Nanobody mutants against a Cetobacterium lipoyl-binding domain-containing protein

The starting design is a 118-residue nanobody that sits against loops and strands of its target, a lipoyl-binding domain-containing protein from Cetobacterium. All structures and binding effects here are computed estimates, untested by experiment.

Target: MKKESFNIEDLIKILDKNKLTEINYEEPNFKITIKKPLEVASQKSVEKIMPKIEKEVKVNTKEILSNSIGRFFYKTSSGDDIISVGDQIKVGQDIGYITTIGVKNHVKATVSGEIEEICLENGGIADYGKVLLKVKSN

Starting design: QVQLVESGGGLVQAGGSLRLSCAASGFTLSNEIVAWFRRAPGKEREFVAAISYRTGPTFYTDSVKGRFTISRDHAKNTVSLQMNSLRPEDTAVYYCATEFTYTGKQYWGQGTRVTVSA

Predicted starting complex, target first:
Amino acid sequence: MKKESFNIEDLIKILDKNKLTEINYEEPNFKITIKKPLEVASQKSVEKIMPKIEKEVKVNTKEILSNSIGRFFYKTSSGDDIISVGDQIKVGQDIGYITTIGVKNHVKATVSGEIEEICLENGGIADYGKVLLKVKSN
Amino acid sequence: QVQLVESGGGLVQAGGSLRLSCAASGFTLSNEIVAWFRRAPGKEREFVAAISYRTGPTFYTDSVKGRFTISRDHAKNTVSLQMNSLRPEDTAVYYCATEFTYTGKQYWGQGTRVTVSA
């Protein structure tokens, strides 16, 4: 059986990112609690709340959205990239897949252009309507 | 012991309604995707509906949109499927399933039978 990568650092990142002093994670036969002293004067968190400007409108930027719920994969099971930032894609092209509890559904490009950003990590959770890719249109 | 237990199945006439429930025991639902699947006699298991348990977004297969509603109840540690305007083609064993976010481990319930008579 493949052991899924469980990484305590990922939980610590969630705790820090959300300004929590405690996180409890539980799944079958596994429970972990991570506690962190409160740091009230962390102005770095204030900087993260003040948005870095994505306000500059990229007139020719379009988005590809999730139309399902599941884990988005843009790498094959062997680790090869299905897509990468900088790739030219066209409407109808397979760009990856979303698994909903093991059921795989391919994701097809809804726009053409150059991939400017992949907006979540490989295997990340995509809710319905989540931006998967930002594409600089031709 | 970690389980998902479905309930609420039964026999109903076409046009009727049923509410299925999926109760998690042995763990507390939190960040998981929870979904309903169904298997009709002689057919492969098919996706019905899913919900992101923490955040709330839902997704439905086309054949049930507007008739079925998936919902969550954090206090009861459950997910429910409200099935309205039932049709004979909805006859199936309905399964609740979940996948843990960090480990990817999947759990499936044993299923609850729904029979819709013409």

Numbering is sequential along each chain, with no antibody scheme. Binder residues from the framework and the CDR1 and CDR3 loops surround target Ile101. CDR2 meets target Asp127, while CDR3 also reaches target Arg71 and Glu27. This design is the initial running best.

Q: Binder Glu99, in CDR3, forms a salt bridge with target Arg71 and rests against target Ile101. Does the E99I mutant outperform the running best at binding?

A: No, it is predicted to underperform badly. No reliable pose emerges, but losing the charge pair is a plausible cause.

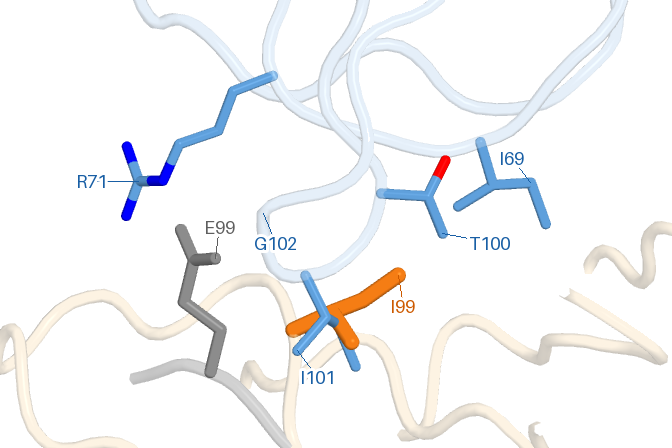
E99I overlaid on the earlier pose, with the old side chain gray, the new one orange, and target residues, including Arg71 and Ile101, blue. Only one of the repeated predictions is pictured each time, with dashes for its possible hydrogen bonds; the text follows the consensus of the predictions, so the two can differ.

Q: Binder Ser52, in CDR2, hydrogen-bonds to target Asp127. In which direction does S52N push binding?

A: Sharply upward, by prediction, and this mutant becomes the running best. Asn52 keeps the hydrogen bond and also packs against Asp127, suggesting that the longer amide fits the carboxylate more closely.

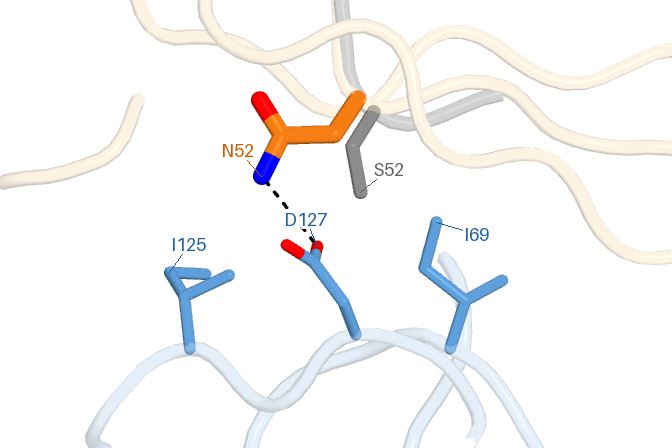
S52N beside target Ile69, Ile125 and Asp127.

Q: Binder Tyr102, in CDR3, lies against target Phe6 and Tyr25, with backbone hydrogen bonds to target Tyr25 and Glu27. Is the Y102S mutant a stronger or weaker binder than the running best?

A: Neither; it is modeled as about on par and is not kept. Ser102 only grazes target Arg71, so the tyrosine's contacts seem dispensable.

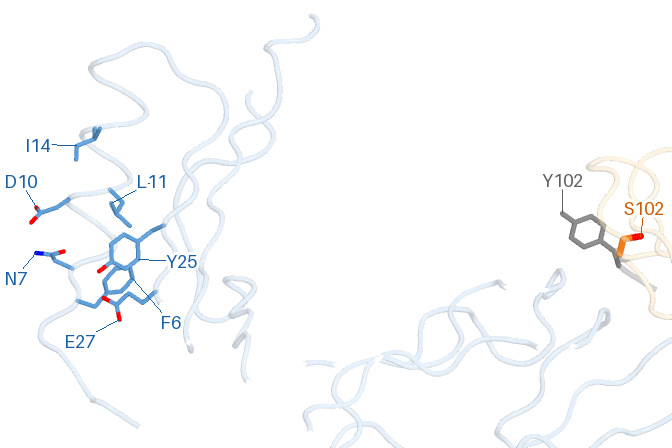
Y102S with target Phe6, Tyr25 and Glu27.

Q: Binder Ala97, in CDR3, touches target Ile101. What is your best estimate: does A97L strengthen, weaken or preserve binding?

A: It weakens binding greatly, by this estimate. Leu97 still meets Ile101, but binder Phe37 and Trp108 no longer do, and binder Phe100 loses its backbone hydrogen bond to target Arg71. The extra bulk probably crowds Ile101 out of its pocket.

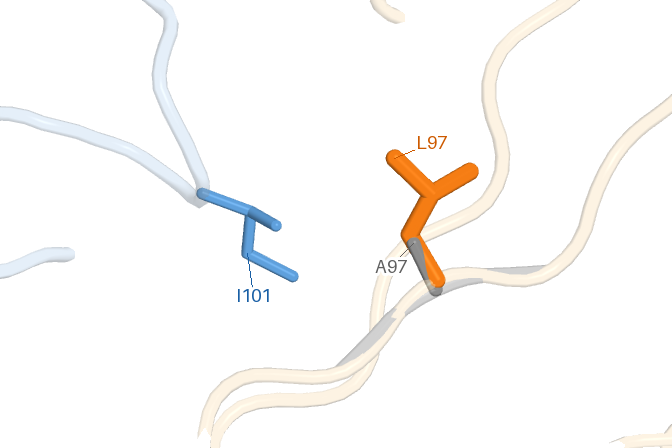
A97L beside target Ile101.

Q: In CDR1, binder Ile33 rests on target Ile69 and Ile125, while binder Ala35 brushes target Ile101. Does I33V+A35I outperform the running best?

A: No, its predicted binding is far poorer, and its pose is uncertain. Lost packing at position 33 or crowding at 35 could be responsible, but the pair cannot separate them.

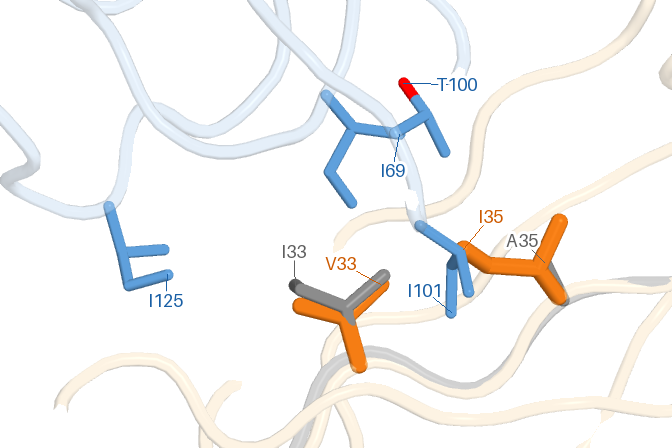
I33V+A35I overlaid on the earlier pose, with target Ile69, Ile101 and Ile125.

Q: Binder Thr103, in CDR3, packs against target Glu27 and hydrogen-bonds to it through both backbone and side chain. In which direction does T103G push binding?

A: Nowhere much; predicted binding stays put, as does the running best. Gly103 has no consistent partner, and target Arg71 loses its salt bridge to binder Glu99 and its backbone bond with binder Phe100. The contacts do not explain this tolerance.

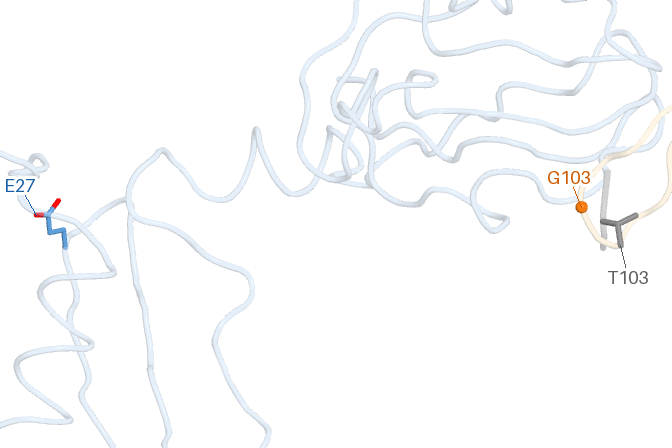
T103G beside target Glu27.

Q: Binder Ala35 lies just within reach of target Ile101. Is the A35V mutant a stronger or weaker binder than the running best?

A: Weaker, as modeled. Val35 presses on Ile101, while target Arg71 gains packing from binder Thr101 but loses its backbone bond with binder Phe100. A branched side chain probably takes room that Ile101 needs.

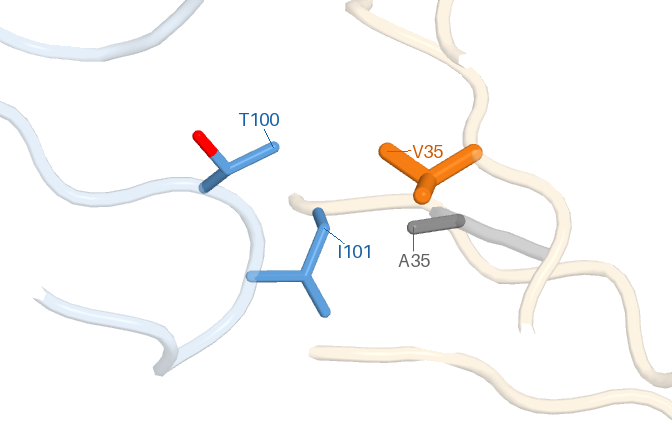
A35V with target Thr100 and Ile101.

Q: Binder Ile51, in CDR2, grazes target Ile69, and binder Gln106, in CDR3, lies against target Ile101. Would you expect I51L+Q106S to strengthen, weaken or preserve binding?

A: It is estimated to weaken binding severely. Leu51 still grazes Ile69, whereas Ser106 hardly reaches Ile101. The shortened side chain is the likelier cause, though neither replacement is isolated here.

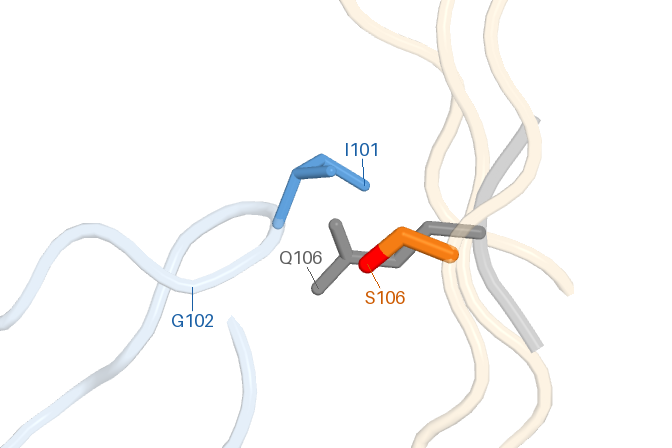
Q106S with target Ile101 and Gly102.

Q: In CDR3, binder Thr98 brushes target Ile101, and binder Tyr102 contacts target Phe6, Tyr25 and Glu27. Does T98S+Y102V outperform the running best?

A: No, they are predicted to perform alike, and the pair is dropped. Ser98 remains marginal, the pose shifts, and Val102 settles against target Ile14 and Ile23. The new hydrophobic contacts may offset those lost.

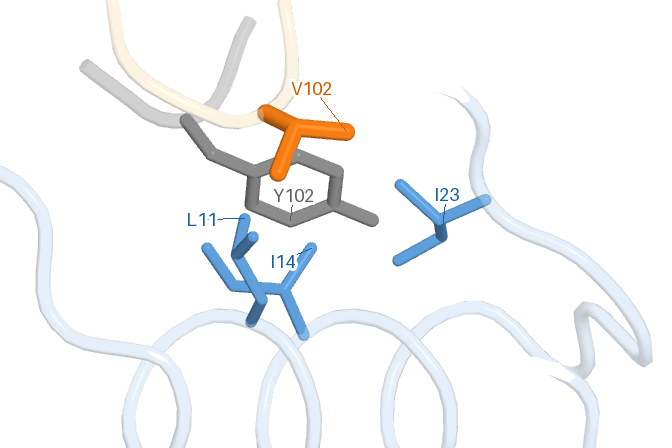
Y102V near target Leu11, Ile14 and Ile23, with the old binder overlaid on the new pose.

Q: Binder Phe59, in CDR2, covers target Asn67, Ser68, Ile69 and Tyr128. In which direction does F59D push binding?

A: Downward, in the prediction. Asp59 reaches only Ser68 and Ile69. A short, charged side chain probably covers this uncharged patch poorly and is costly to shield from water.

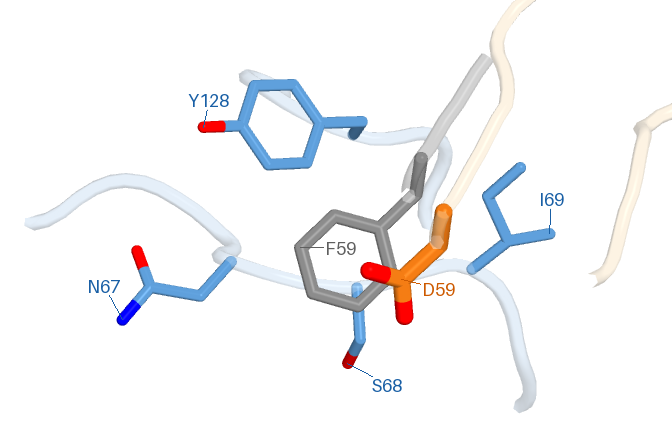
F59D with target Asn67, Ser68, Ile69 and Tyr128.

Q: Binder Tyr102 meets target Phe6, Tyr25 and Glu27, and its CDR3 neighbor Gly104 skims target Arg71. Is Y102F+G104A a stronger or weaker binder than the running best?

A: Neither; computed binding is about level, and the pair is not kept. Phe102 extends its packing to target Leu11, Glu27 and Phe30, while Ala104 skims target Lys3 and Arg71. Again, packing at position 102 seems to matter little.

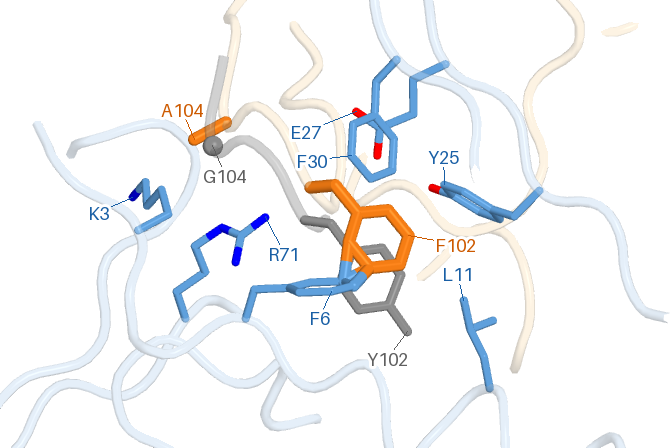
Y102F+G104A with target residues including Phe6, Tyr25, Phe30 and Arg71.

Q: Binder Gln106 flanks target Ile101. By your estimate, does Q106M strengthen, weaken or preserve binding?

A: It weakens predicted binding, although Met106 touches both target Ile101 and Gly102. Contacts alone do not explain this; the position may prefer a polar tip that water can solvate.

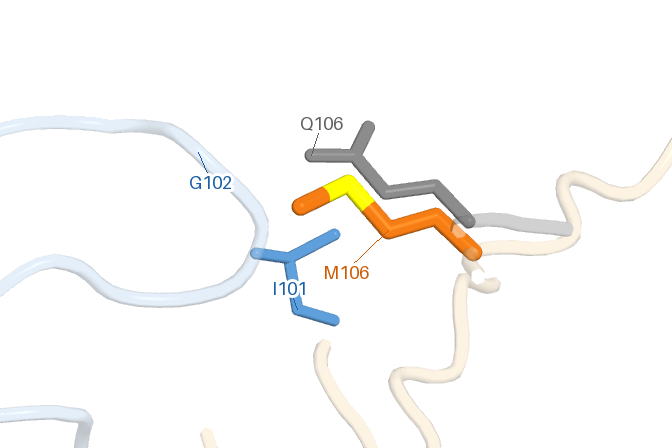
Q106M with target Ile101 and Gly102.

Q: Binder Phe100, in CDR3, rests on target Glu27 and Pro28 and makes a backbone hydrogen bond to target Arg71, while binder Gln106 flanks target Ile101. Does F100N+Q106K outperform the running best?

A: Yes, it is predicted to outperform, and both replacements are carried forward. Asn100 keeps the backbone bond without the ring's packing, Lys106 stays against Ile101, and binder Thr101 takes over from binder Ile33 on target Ile125. Lysine fits the idea of a long chain with a polar tip, but neither replacement can be credited alone.

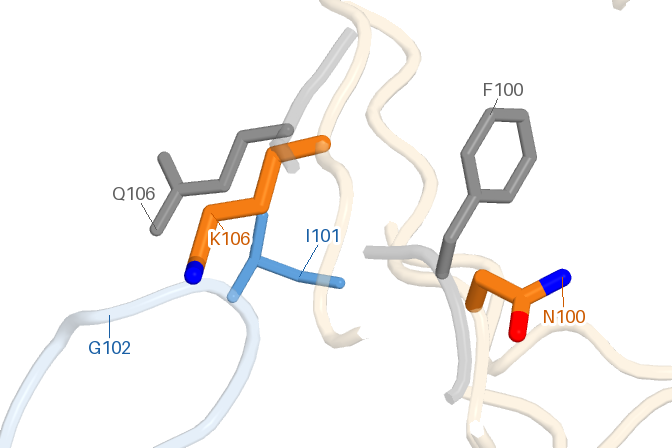
F100N+Q106K near target Ile101 and Gly102, with the old binder overlaid on the new pose.

Q: Binder Pro57, in CDR2, leans on target Asp127. In which direction does P57S push binding?

A: Upward, as computed, giving a new running best. Ser57 retains that contact and adds a hydrogen bond to the backbone of target Tyr128. This bond, which proline's side chain cannot make, probably explains the gain.

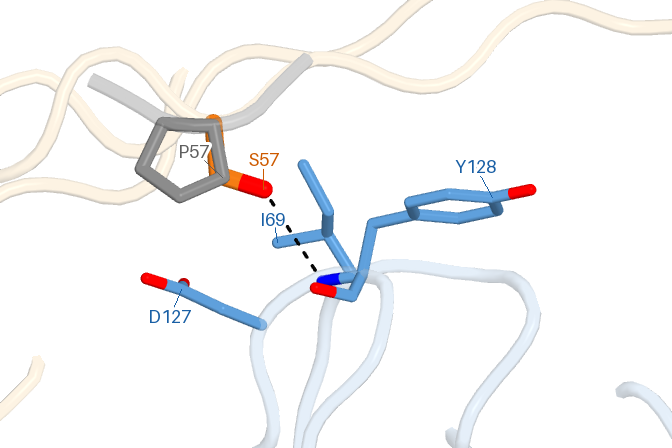
P57S with target Ile69, Asp127 and Tyr128.

Q: Binder Ile51 makes only glancing contact with target Ile69. Is the I51L mutant a stronger or weaker binder than the running best?

A: Neither; it is modeled as on par and is not kept. Leu51 stays peripheral, though binder Ala50 now meets Ile69. This points to Q106S as the harmful part of I51L+Q106S, although the background has since changed.

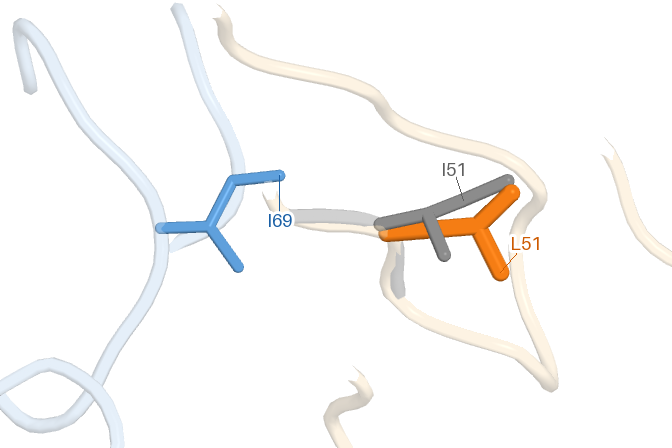
I51L beside target Ile69.

Q: Binder Asn52 hydrogen-bonds to target Asp127 and packs against it. Would you estimate that N52K strengthens, weakens or preserves binding?

A: It weakens binding greatly, by this estimate. Lys52 forms a salt bridge with Asp127, but the pose shifts. Lysine is probably too long for the space, despite its complementary charge.

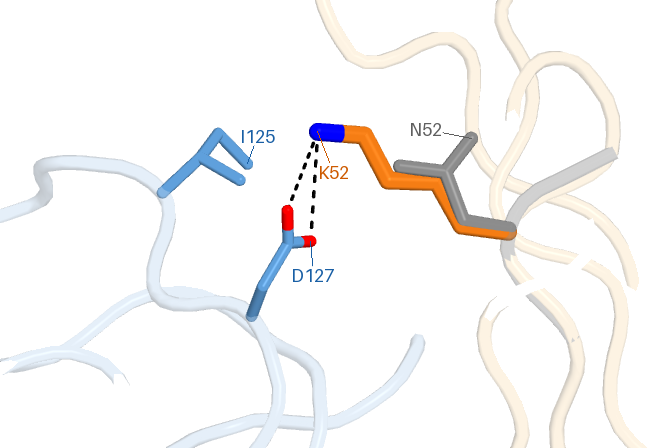
N52K near target Ile125 and Asp127, with the old binder overlaid on the new pose.

The best design overall carries S52N+P57S+F100N+Q106K. Its interface is modeled with confidence, and it is predicted to bind far better than the start.

Final design: QVQLVESGGGLVQAGGSLRLSCAASGFTLSNEIVAWFRRAPGKEREFVAAINYRTGSTFYTDSVKGRFTISRDHAKNTVSLQMNSLRPEDTAVYYCATENTYTGKKYWGQGTRVTVSA

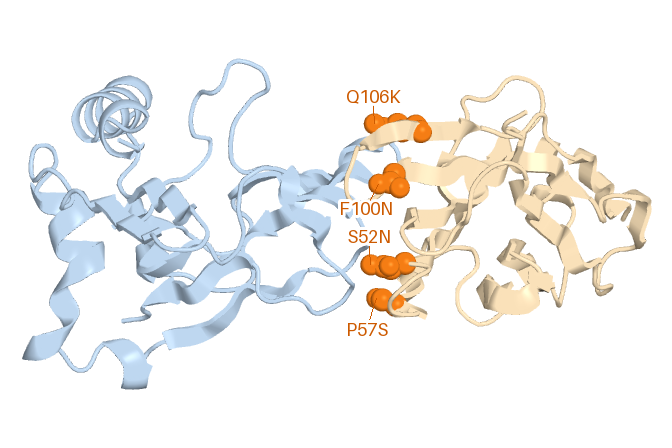
The final complex, with the target pale blue, the binder pale orange and the side chains that differ from the start as orange spheres.

The predictions favor a binder that encloses target Ile101 without crowding it. That means small alanines at binder positions 35 and 97, aromatic walls from binder Phe37 and Trp108, and apparently a long side chain with a polar or charged tip at 106. Around target Asp127, they favor compact hydrogen-bonding residues: binder Asn52, Thr55 and Ser57. Binder Phe59 supplies broad cover near target Ile69, and binder Glu99 offers an acid to target Arg71, which also bonds with the CDR3 backbone.

Binder positions 102 and 103 tolerate the replacements tried, despite their contacts. The predictions argue against extra bulk at binder positions 35 and 97, lysine at 52, aspartate at 59, a hydrophobic replacement at 99, and a short or wholly nonpolar side chain at 106.